The target was a bacterial acyl-CoA thioesterase.

Target sequence: MPVERRKSAAVAPKAVRESLTEVADLMFPPDANMHGTVFGGKVLQMVDKAASVCAMRHSGKPCVTVAMERVEFLIPIRVGTFLIAQARVHHVGRTSMEVGVEVYAEDMPGGTRQHTNSCLVTMVAVDTHGRPASVPGLLMETPEEKERWAAAERRRAARRSGA

Starting minibinder: MFFSSSTVYQLGLFLKKAEDFEFDEEGNGEEDLDEAIRELREVFRSYGVSEEEIDASAEEVRELFRQSPPVVQMVRQFVEILRELD

Computed backbone of the complex, before any changes:
């Protein structure tokens, strides 16, 4: 390498598809209440795991979860169900990533898949001291990805205006 | 029944992950703790956390401090992360 210092090059943006993540698990009796309904906490653990892996793939760094919003809770989840959590990055800031996680349930392997809820998870990349670290930009390749970004921008704007 | 707001729950997760982080030997006194808790209360209020949950969180942080003074720096990092998102 030449001795001259390179200016810090901006890290190339990463496409949404490069960090897509799916986590699946079978719901057993300990995951549920006495009526066979899976605890919301178990679902949130799966969401956090999927979002964490997705964010780490995008950032290339360790990440911490700083917020989790359950956008919609459509149906109860039963013991014996296969839960699938699919995560994708919606938006990035300097150190933050908004990860959308869609959760599905299948009553049996190969059976009908039902959408059970959607979550928005805010992840922040960190260094070994827990300080926020920068992340790559997001390359949006589809109209749906661009709309998710625009929606996230509207949420951020609403927070800044105090509305 | 134990229910916490999402933001308070995330503090707990952060503190558990932060056990593996490296923190400075300085800045872990009682005065630093009081300042960190004041900052935590401010940011939790901005996220709409109830005063009851804020008070409970503050007491938990003080108890953790007695066992592990670097919790001060962990809490301050959490606050700084949340403020950057704003």
């Amino acid at each position: 390498m030449p001795v001259e210092r390179r200016k810090s090059a901006a890290v190339a943006p990463k496409a949404v598809r490069e960090s897509l993540t799916e986590v699946a698990d079978l719901m057993f009796p300990p995951d549920a209440n006495m009526h066979g309904t899976v605890f919301g906490g178990k679902v949130l653990q799966m969401v956090d795991k999927a979002a964490s892996v997705c964010a780490m793939r995008h950032s290339g760094k360790p990440c911490v979860t700083v917020a989790m919003e359950r956008v919609e809770f459509l149906i109860p989840i039963r013991v014996g169900t296969f839960l699938i959590a699919q995560a994708r990055v919606h938006h990035v800031g300097r150190t933050s990533m908004e990860v959308g996680v869609e959760v599905y349930a299948e009553d049996m392997p190969g059976g009908t898949r039902q959408h059970t809820n959607s979550c928005l998870v805010t992840m922040v990349a960190v260094d070994t001291h827990g300080r926020p670290a920068s992340v790559p930009g997001l390359l949006m390749e589809t109209p749906e990805e661009k709309e998710r970004w625009a929606a996230a921008e509207r949420r951020r704007a609403a927070r800044r205006s105090g509305a | 029944m134990f229910f916490s707001s999402s933001t308070v729950y995330q503090l707990g997760l952060f503190l558990k992950k932060a056990e593996d982080f490296e923190f400075d030997e300085e800045g872990n006194g009682e005065e630093d703790l009081d300042e960190a808790i004041r900052e935590l209360r401010e940011v939790f209020r901005s996220y709409g956390v109830s005063e009851e949950e804020i008070d409970a969180s503050a007491e938990e942080v003080r108890e953790l401090f007695r066992q592990s003074p670097p919790v001060v720096q962990m809490v301050r990092q959490f606050v700084e992360i949340l403020r950057e998102l704003d």

All structures were modelled, so every effect on binding described here is a prediction and not a measurement.

The first candidate carried Q10K in the binder's helix 1 and I81E in helix 4. The starting design, which served as the template, could not be placed reliably on the target, so neither old residue had known partners. The candidate scored below the template. It also lacked a dependable pose, leaving the effect of the added charges unexplained.

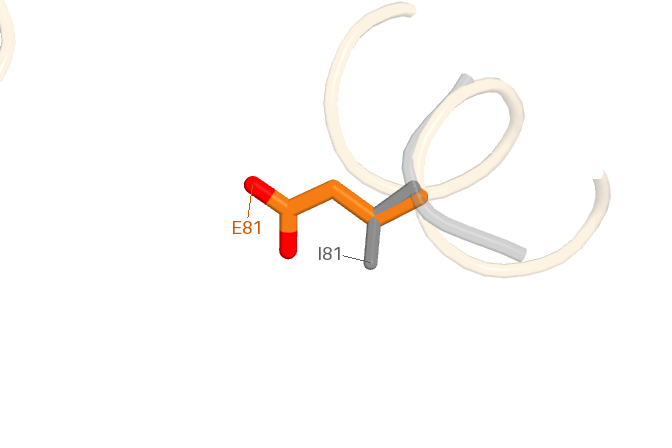
Binder mutation I81E is shown with the old binder laid onto the new pose, the old side chain gray and the new one orange; target residues, blue in these close-ups, are too distant to appear here. Only one of the repeated predictions is pictured each time, with dashes for its possible hydrogen bonds; the text goes by what most predictions agree on, which may be fewer bonds.

The next candidate combined F21H, in the loop after helix 1, with L82N and L85I in helix 4, all at positions without established contacts. The calculation disfavored it, and its placement stayed uncertain. Two hydrophobic side chains had become more polar, but no contacts linked that to the result.

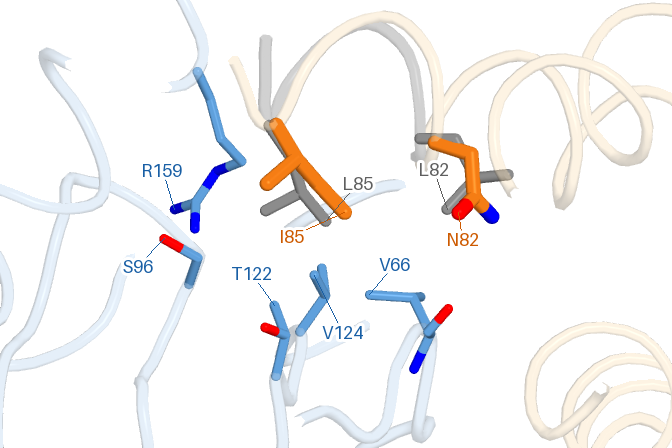
Binder mutations L85I and L82N are shown with target V66, S96, T122, V124 and R159.

S6Q in helix 1, F21N in the loop and Y47W in helix 2 came next, again replacing residues with unknown partners. They were expected to reduce affinity, and no trustworthy complex emerged to show why.

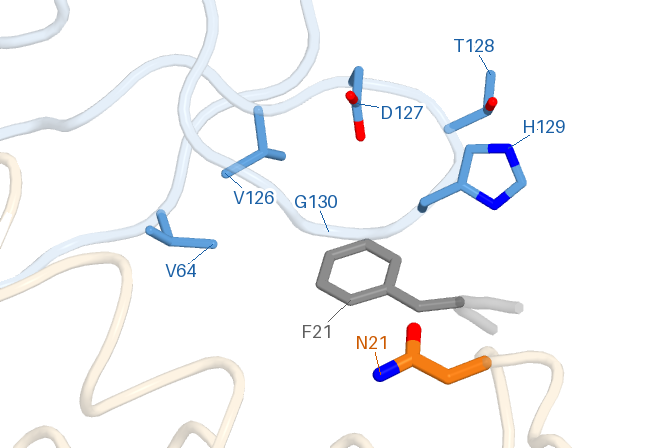
Binder mutation F21N is shown with target V64 and V126 through G130.

Another candidate placed L13F in helix 1, F21L in the loop and D86L at the C-terminus, where the template's contacts were likewise undefined. The modelled interaction got weaker. Position 21 stayed hydrophobic but lost its ring, a change that could not be judged separately.

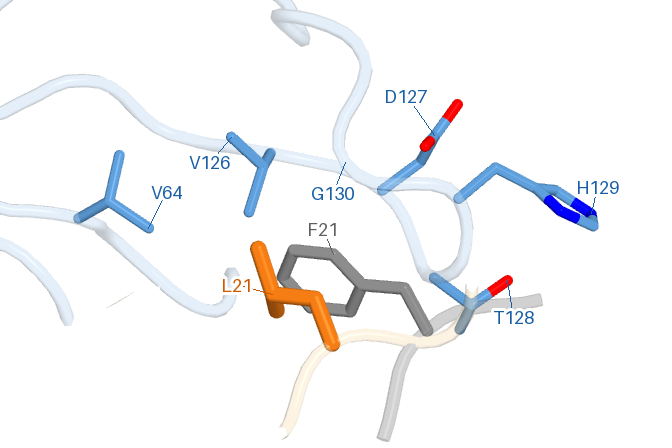
Binder mutation F21L is shown with target V64 and V126 through G130.

Y47N in helix 2 was then joined with L82E and E84P in helix 4; none of the old residues had an assignable partner. This candidate scored below the template and remained unplaced. Proline lacks the backbone NH that a helix uses for hydrogen bonding, so it may have disturbed helix 4.

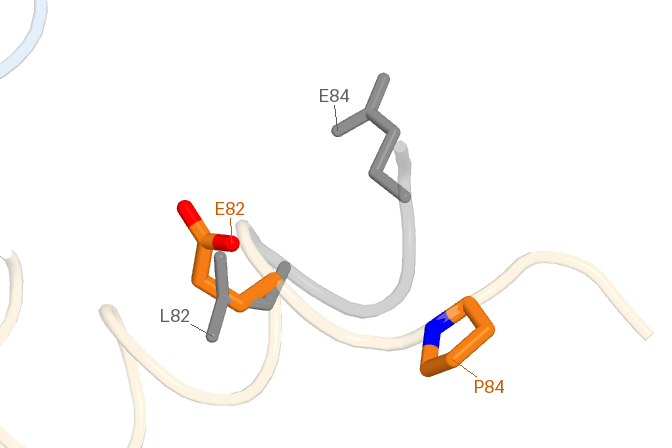
Binder mutations E84P and L82E are shown with the old binder laid onto the new pose and no target residue near enough to draw.

L82E appeared again with its neighbor I81L and with F14M in helix 1, replacing hydrophobic residues of unknown role. The calculation disfavored the set. With no reliable pose, the new charge could not be blamed any more than the two milder substitutions.

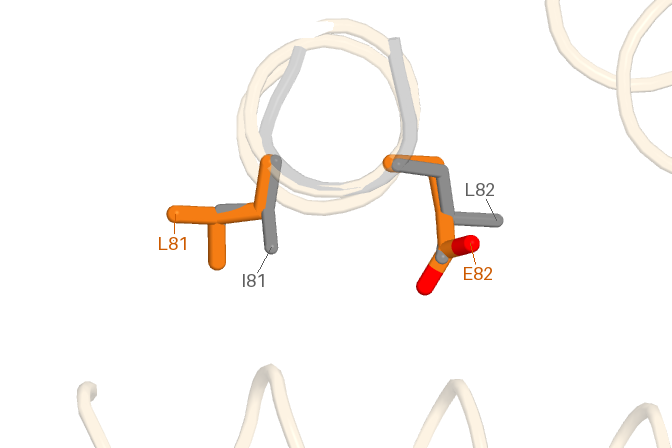
Binder mutations I81L and L82E are shown with the old binder laid onto the new pose and no target residue in range.

Q10N shortened an amide side chain in helix 1, while F21Y added a hydroxyl to the loop's aromatic ring. Neither original had defined contacts. The candidate scored about level with the template and was not kept. Its position on the target was still unresolved.

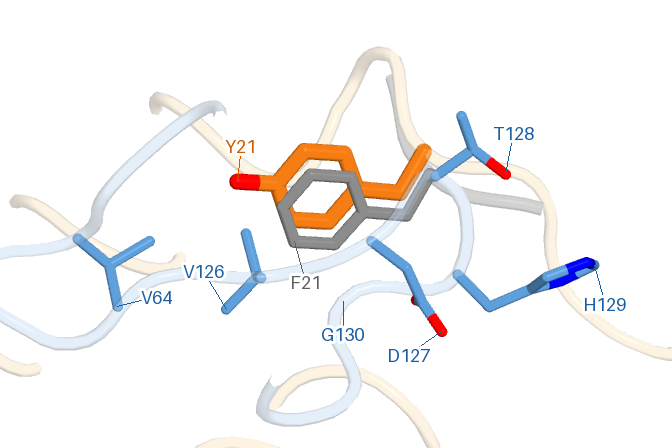
Binder mutation F21Y is shown with target V64 and V126 through G130.

S6L in helix 1, F21M in the loop and E84V in helix 4 put nonpolar side chains at positions with no known partners. Together they were expected to reduce affinity. The added hydrophobicity did not produce a convincing pose.

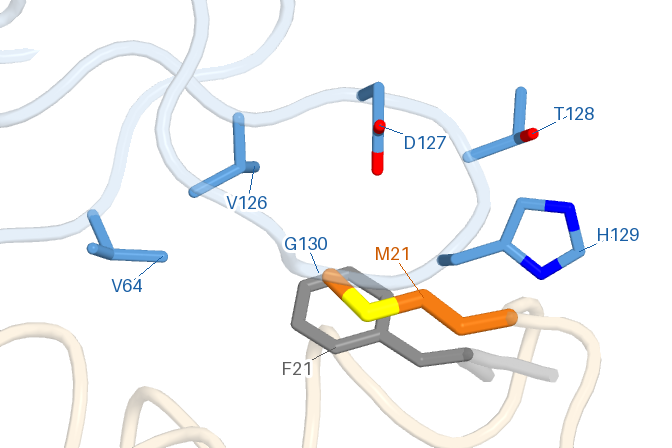
Binder mutation F21M is shown with target V64 and V126 through G130.

The following candidate carried S6A in helix 1, E22D in the loop and L85E in helix 4, all without earlier contacts to go by. The modelled interaction weakened. Exchanging leucine for a charged residue was the sharpest chemical change, but the uncertain placement left its role open.

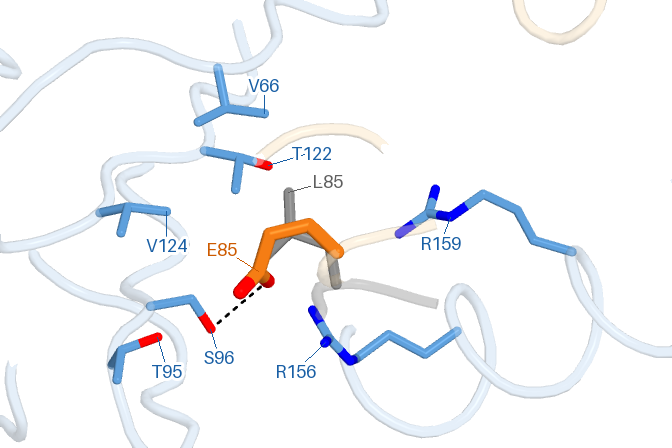
Binder mutation L85E is shown with target V66, T95, S96, T122, V124, R156 and R159.

S6V in helix 1 was tested with Q77P and L82I in helix 4, whose contacts were equally unknown. The candidate scored below the template and found no secure placement. Proline and the β-branched valine and isoleucine all suit helices less well than leucine does, which may have contributed.

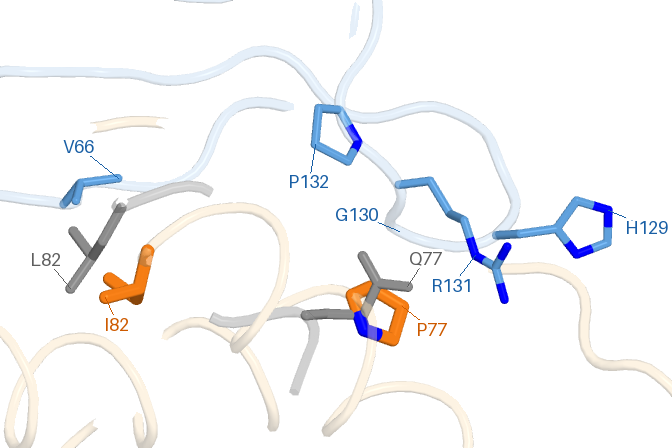
Binder mutations Q77P and L82I are shown with target V66 and H129 through P132.

F14V shrank a hydrophobic residue in helix 1, and I81W enlarged one in helix 4. Neither had an established partner. The pair was disfavored by the calculation, and the model was too uncertain to reveal a cavity or a clash.

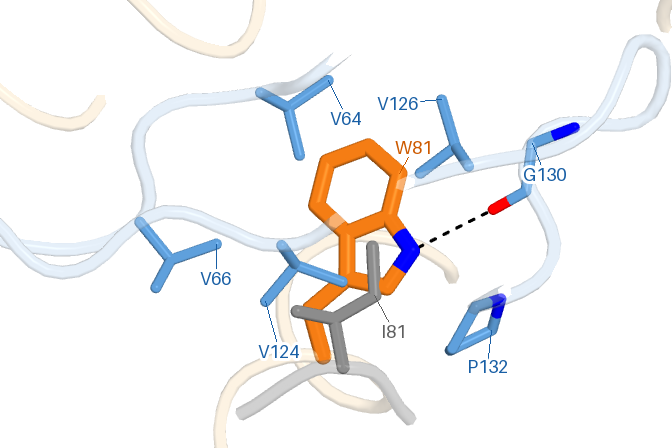
Binder mutation I81W is shown with target V64, V66, V124, V126, G130 and P132.

F14Q in helix 1, E84K in helix 4 and the terminal D86R removed a ring and reversed two negative charges, none with known contacts. Affinity was expected to fall. The more positive C-terminal end may have suited the target poorly, though no reliable pose supported that idea.

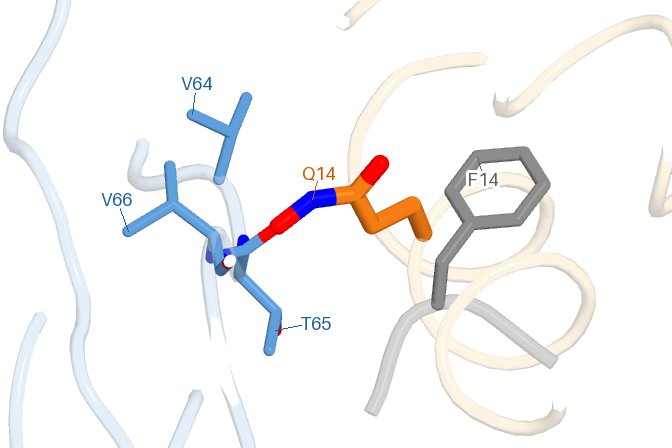
Binder mutation F14Q is shown with target V64, T65 and V66, the old binder laid onto the new pose.

Q77A, I81M and E84Q altered one face of helix 4, still without a defined interface. This candidate scored below the template, for reasons its unsettled pose could not show. The starting design remained the template.

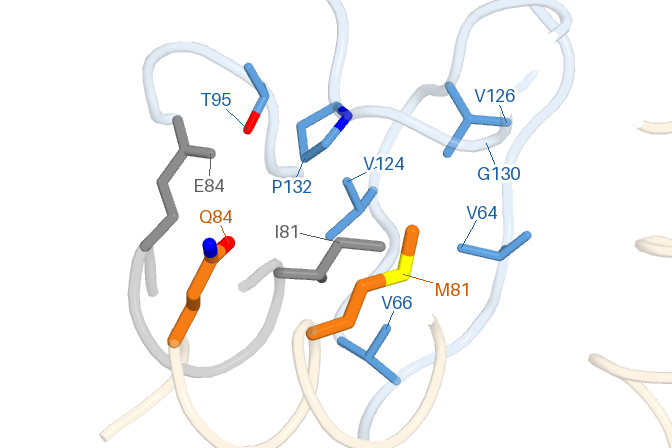
Binder mutations I81M and E84Q are shown with target V64, V66, T95, V124, V126, G130 and P132.

F2L, at the start of helix 1, was then paired with F21Y in the loop. Neither phenylalanine had identifiable partners. The calculation favored this candidate, which became the template. It had a credible pose, in which binder L2 rested against target A67 in a strand, and binder Y21 lay against target V64, V126, H129 and G130. Leucine suited the small nonpolar alanine, while the tyrosine ring could cover the valines and the adjoining loop. Because F21Y had brought no gain alongside Q10N, either F2L mattered or Q10N had masked a benefit.

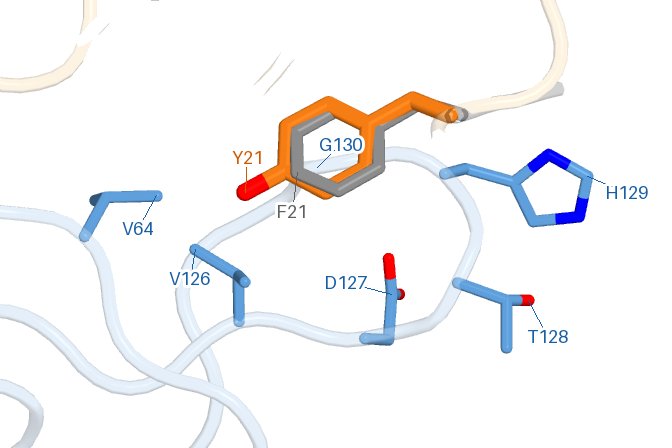
Binder mutation F21Y is shown with target V64 and V126 through G130.

The next candidate added K17S in helix 1, D24E in the loop and Q77N in helix 4. Binder K17 had formed a salt bridge with target D48, hydrogen-bonded to S52 and T65, and touched V64. Binder Q77 had hydrogen-bonded to the backbone of target H129 and leaned on G130, while D24 had no lasting contact. The modelled interaction got stronger, and all three mutations were carried forward.

Binder S17 gave up the salt bridge but sat against target V64 and T65, hydrogen-bonding to the T65 backbone. N77 preserved the glutamine's contacts, and E24 stayed unengaged. Elsewhere, binder Y21 reached target P62 and the backbone of C63, and binder F23 met target T128, while binder F3, S4 and Y9 lost contacts with target A67, R70 and L44, respectively. Shorter side chains may have let the binder settle differently against the target backbone, although no single mutation was isolated.

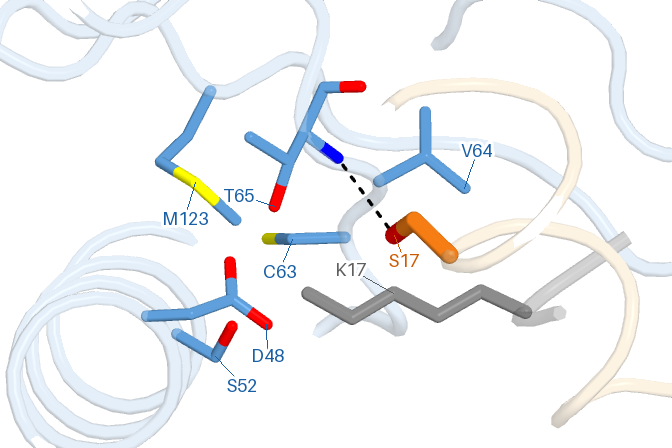
Binder mutation K17S is shown with target D48, S52, C63, V64, T65 and M123.

Y21F in the loop and N77I in helix 4 were then made together. Binder Y21 had lain against target P62 and V64 and hydrogen-bonded to the C63 backbone; binder N77 had bonded to the target H129 backbone and touched G130. The candidate scored far below the template and could no longer be placed with confidence. Neither new side chain could form hydrogen bonds, so the likely cause was the loss of polar anchoring at one or both positions.

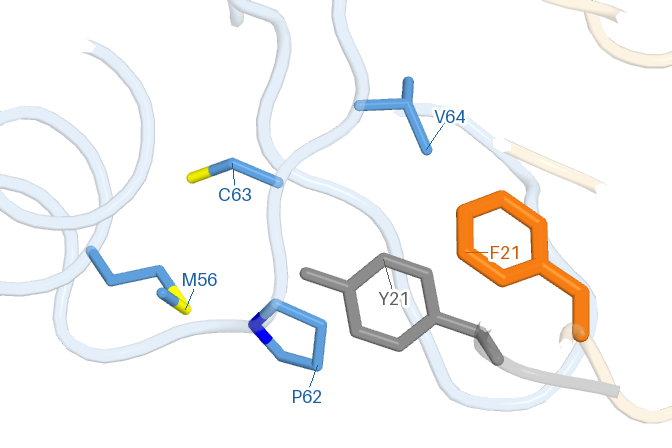
Binder mutation Y21F is shown with target M56, P62, C63 and V64, the variant laid onto the earlier design's pose.

Another candidate combined S4A in helix 1 with Q73Y and E80Q in helix 4. Binder S4 had only grazed target E69, and Q73 had no persistent partner. Binder E80 had rested on target R131 and P132 and formed a salt bridge with R131. The mutations were expected to enhance affinity greatly, and this candidate became the template.

The pose shifted. Binder Q80 kept only the contact with target P132, and neither A4 nor Y73 held a steady contact. Binder F3 now lay against target A67, E69 and R159, whereas binder L2 left target A67, and binder S17 lost target V64 and its bond to the T65 backbone. The gain may have come from this reseating, which gave the F3 ring a broad surface to cover. The local contacts did not reveal which mutation caused it.

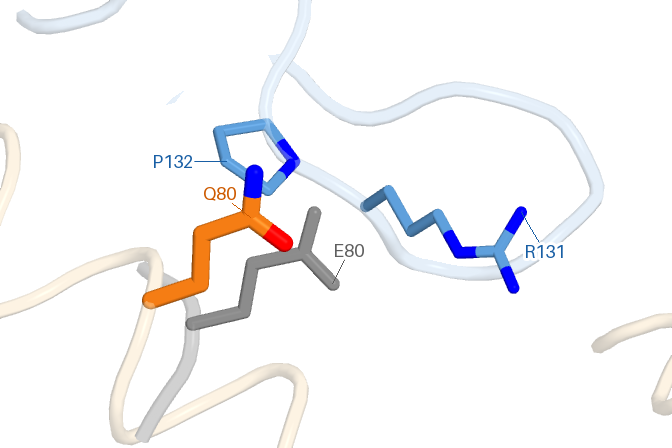
Binder mutation E80Q is shown with target R131 and P132.

Q10N in helix 1 was then combined with Q67R in helix 3 and S68D in the following loop. Binder Q10 had packed against target T65 and V66, while the other two had no regular contact. The calculation strongly disfavored this candidate, and it was set aside.

Binder N10 retained those contacts and added a hydrogen bond to the target V66 backbone; R67 and D68 stayed unengaged. Binder F14 gained target G130 and binder L85 gained target V66, but binder S6 lost target A67, and binder F3 and Y47 both lost target R159. Losing the aromatic packing around that arginine may have outweighed the new bond. Q10N could not be blamed alone, having also appeared in an earlier candidate that scored level with its template.

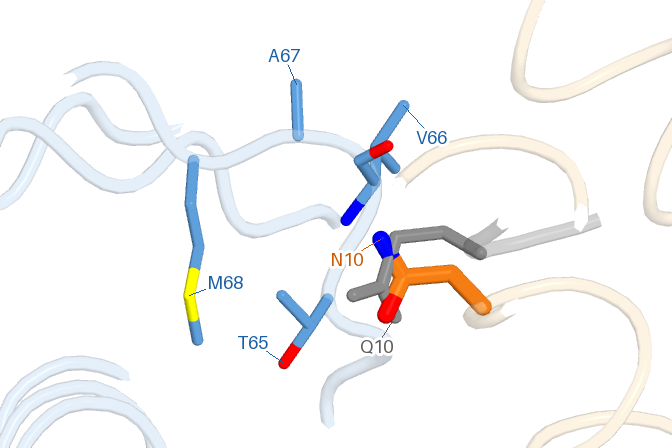
Binder mutation Q10N is shown with target T65, V66, A67 and M68.

The best design therefore carried F2L, S4A, K17S, F21Y, D24E, Q73Y, Q77N and E80Q. It scored far above the starting design and had a confidently predicted interface.

Final sequence: MLFASSTVYQLGLFLKSAEDYEFEEEGNGEEDLDEAIRELREVFRSYGVSEEEIDASAEEVRELFRQSPPVVYMVRNFVQILRELD

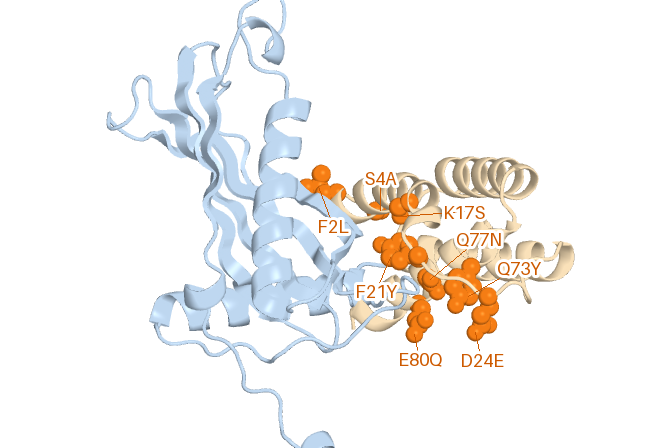
The final complex is shown with the target pale blue, the binder pale orange and side chains that differ from the start as orange spheres.

For this target, the predictions favor nonpolar packing on the strands, secured by hydrogen bonds to exposed backbone. Binder F14, I81 and L85 supplied hydrophobic cover for target V64, V124 and T122, respectively, and binder Q10 lay along target T65 and V66. The small hydroxyl-bearing binder residues S6 and T7 bonded to the backbone of target M68 and V66. Aromatic rings at binder positions 3 and 47 packed against target R159.

At the target loop spanning T128 to P132, the models favor tyrosine at binder position 21, a short amide at 77 to bond with the H129 and G130 backbone, and glutamine at 80 against P132. Binder E22 added a backbone-to-backbone bond with target T128. Acidic residues suited the binder's C-terminal end, where E84 paired with target R94 and D86 with target R160.

The predictions argue against removing the hydrogen-bonding groups at 21 and 77 together, loosening the packing around target R159, placing proline in helix 4, or making the C-terminal end positive, although each warning rests on combined mutations. A salt bridge was not always worth keeping: two favored candidates each gave one up, and the overall fit appeared to matter more than any single bond.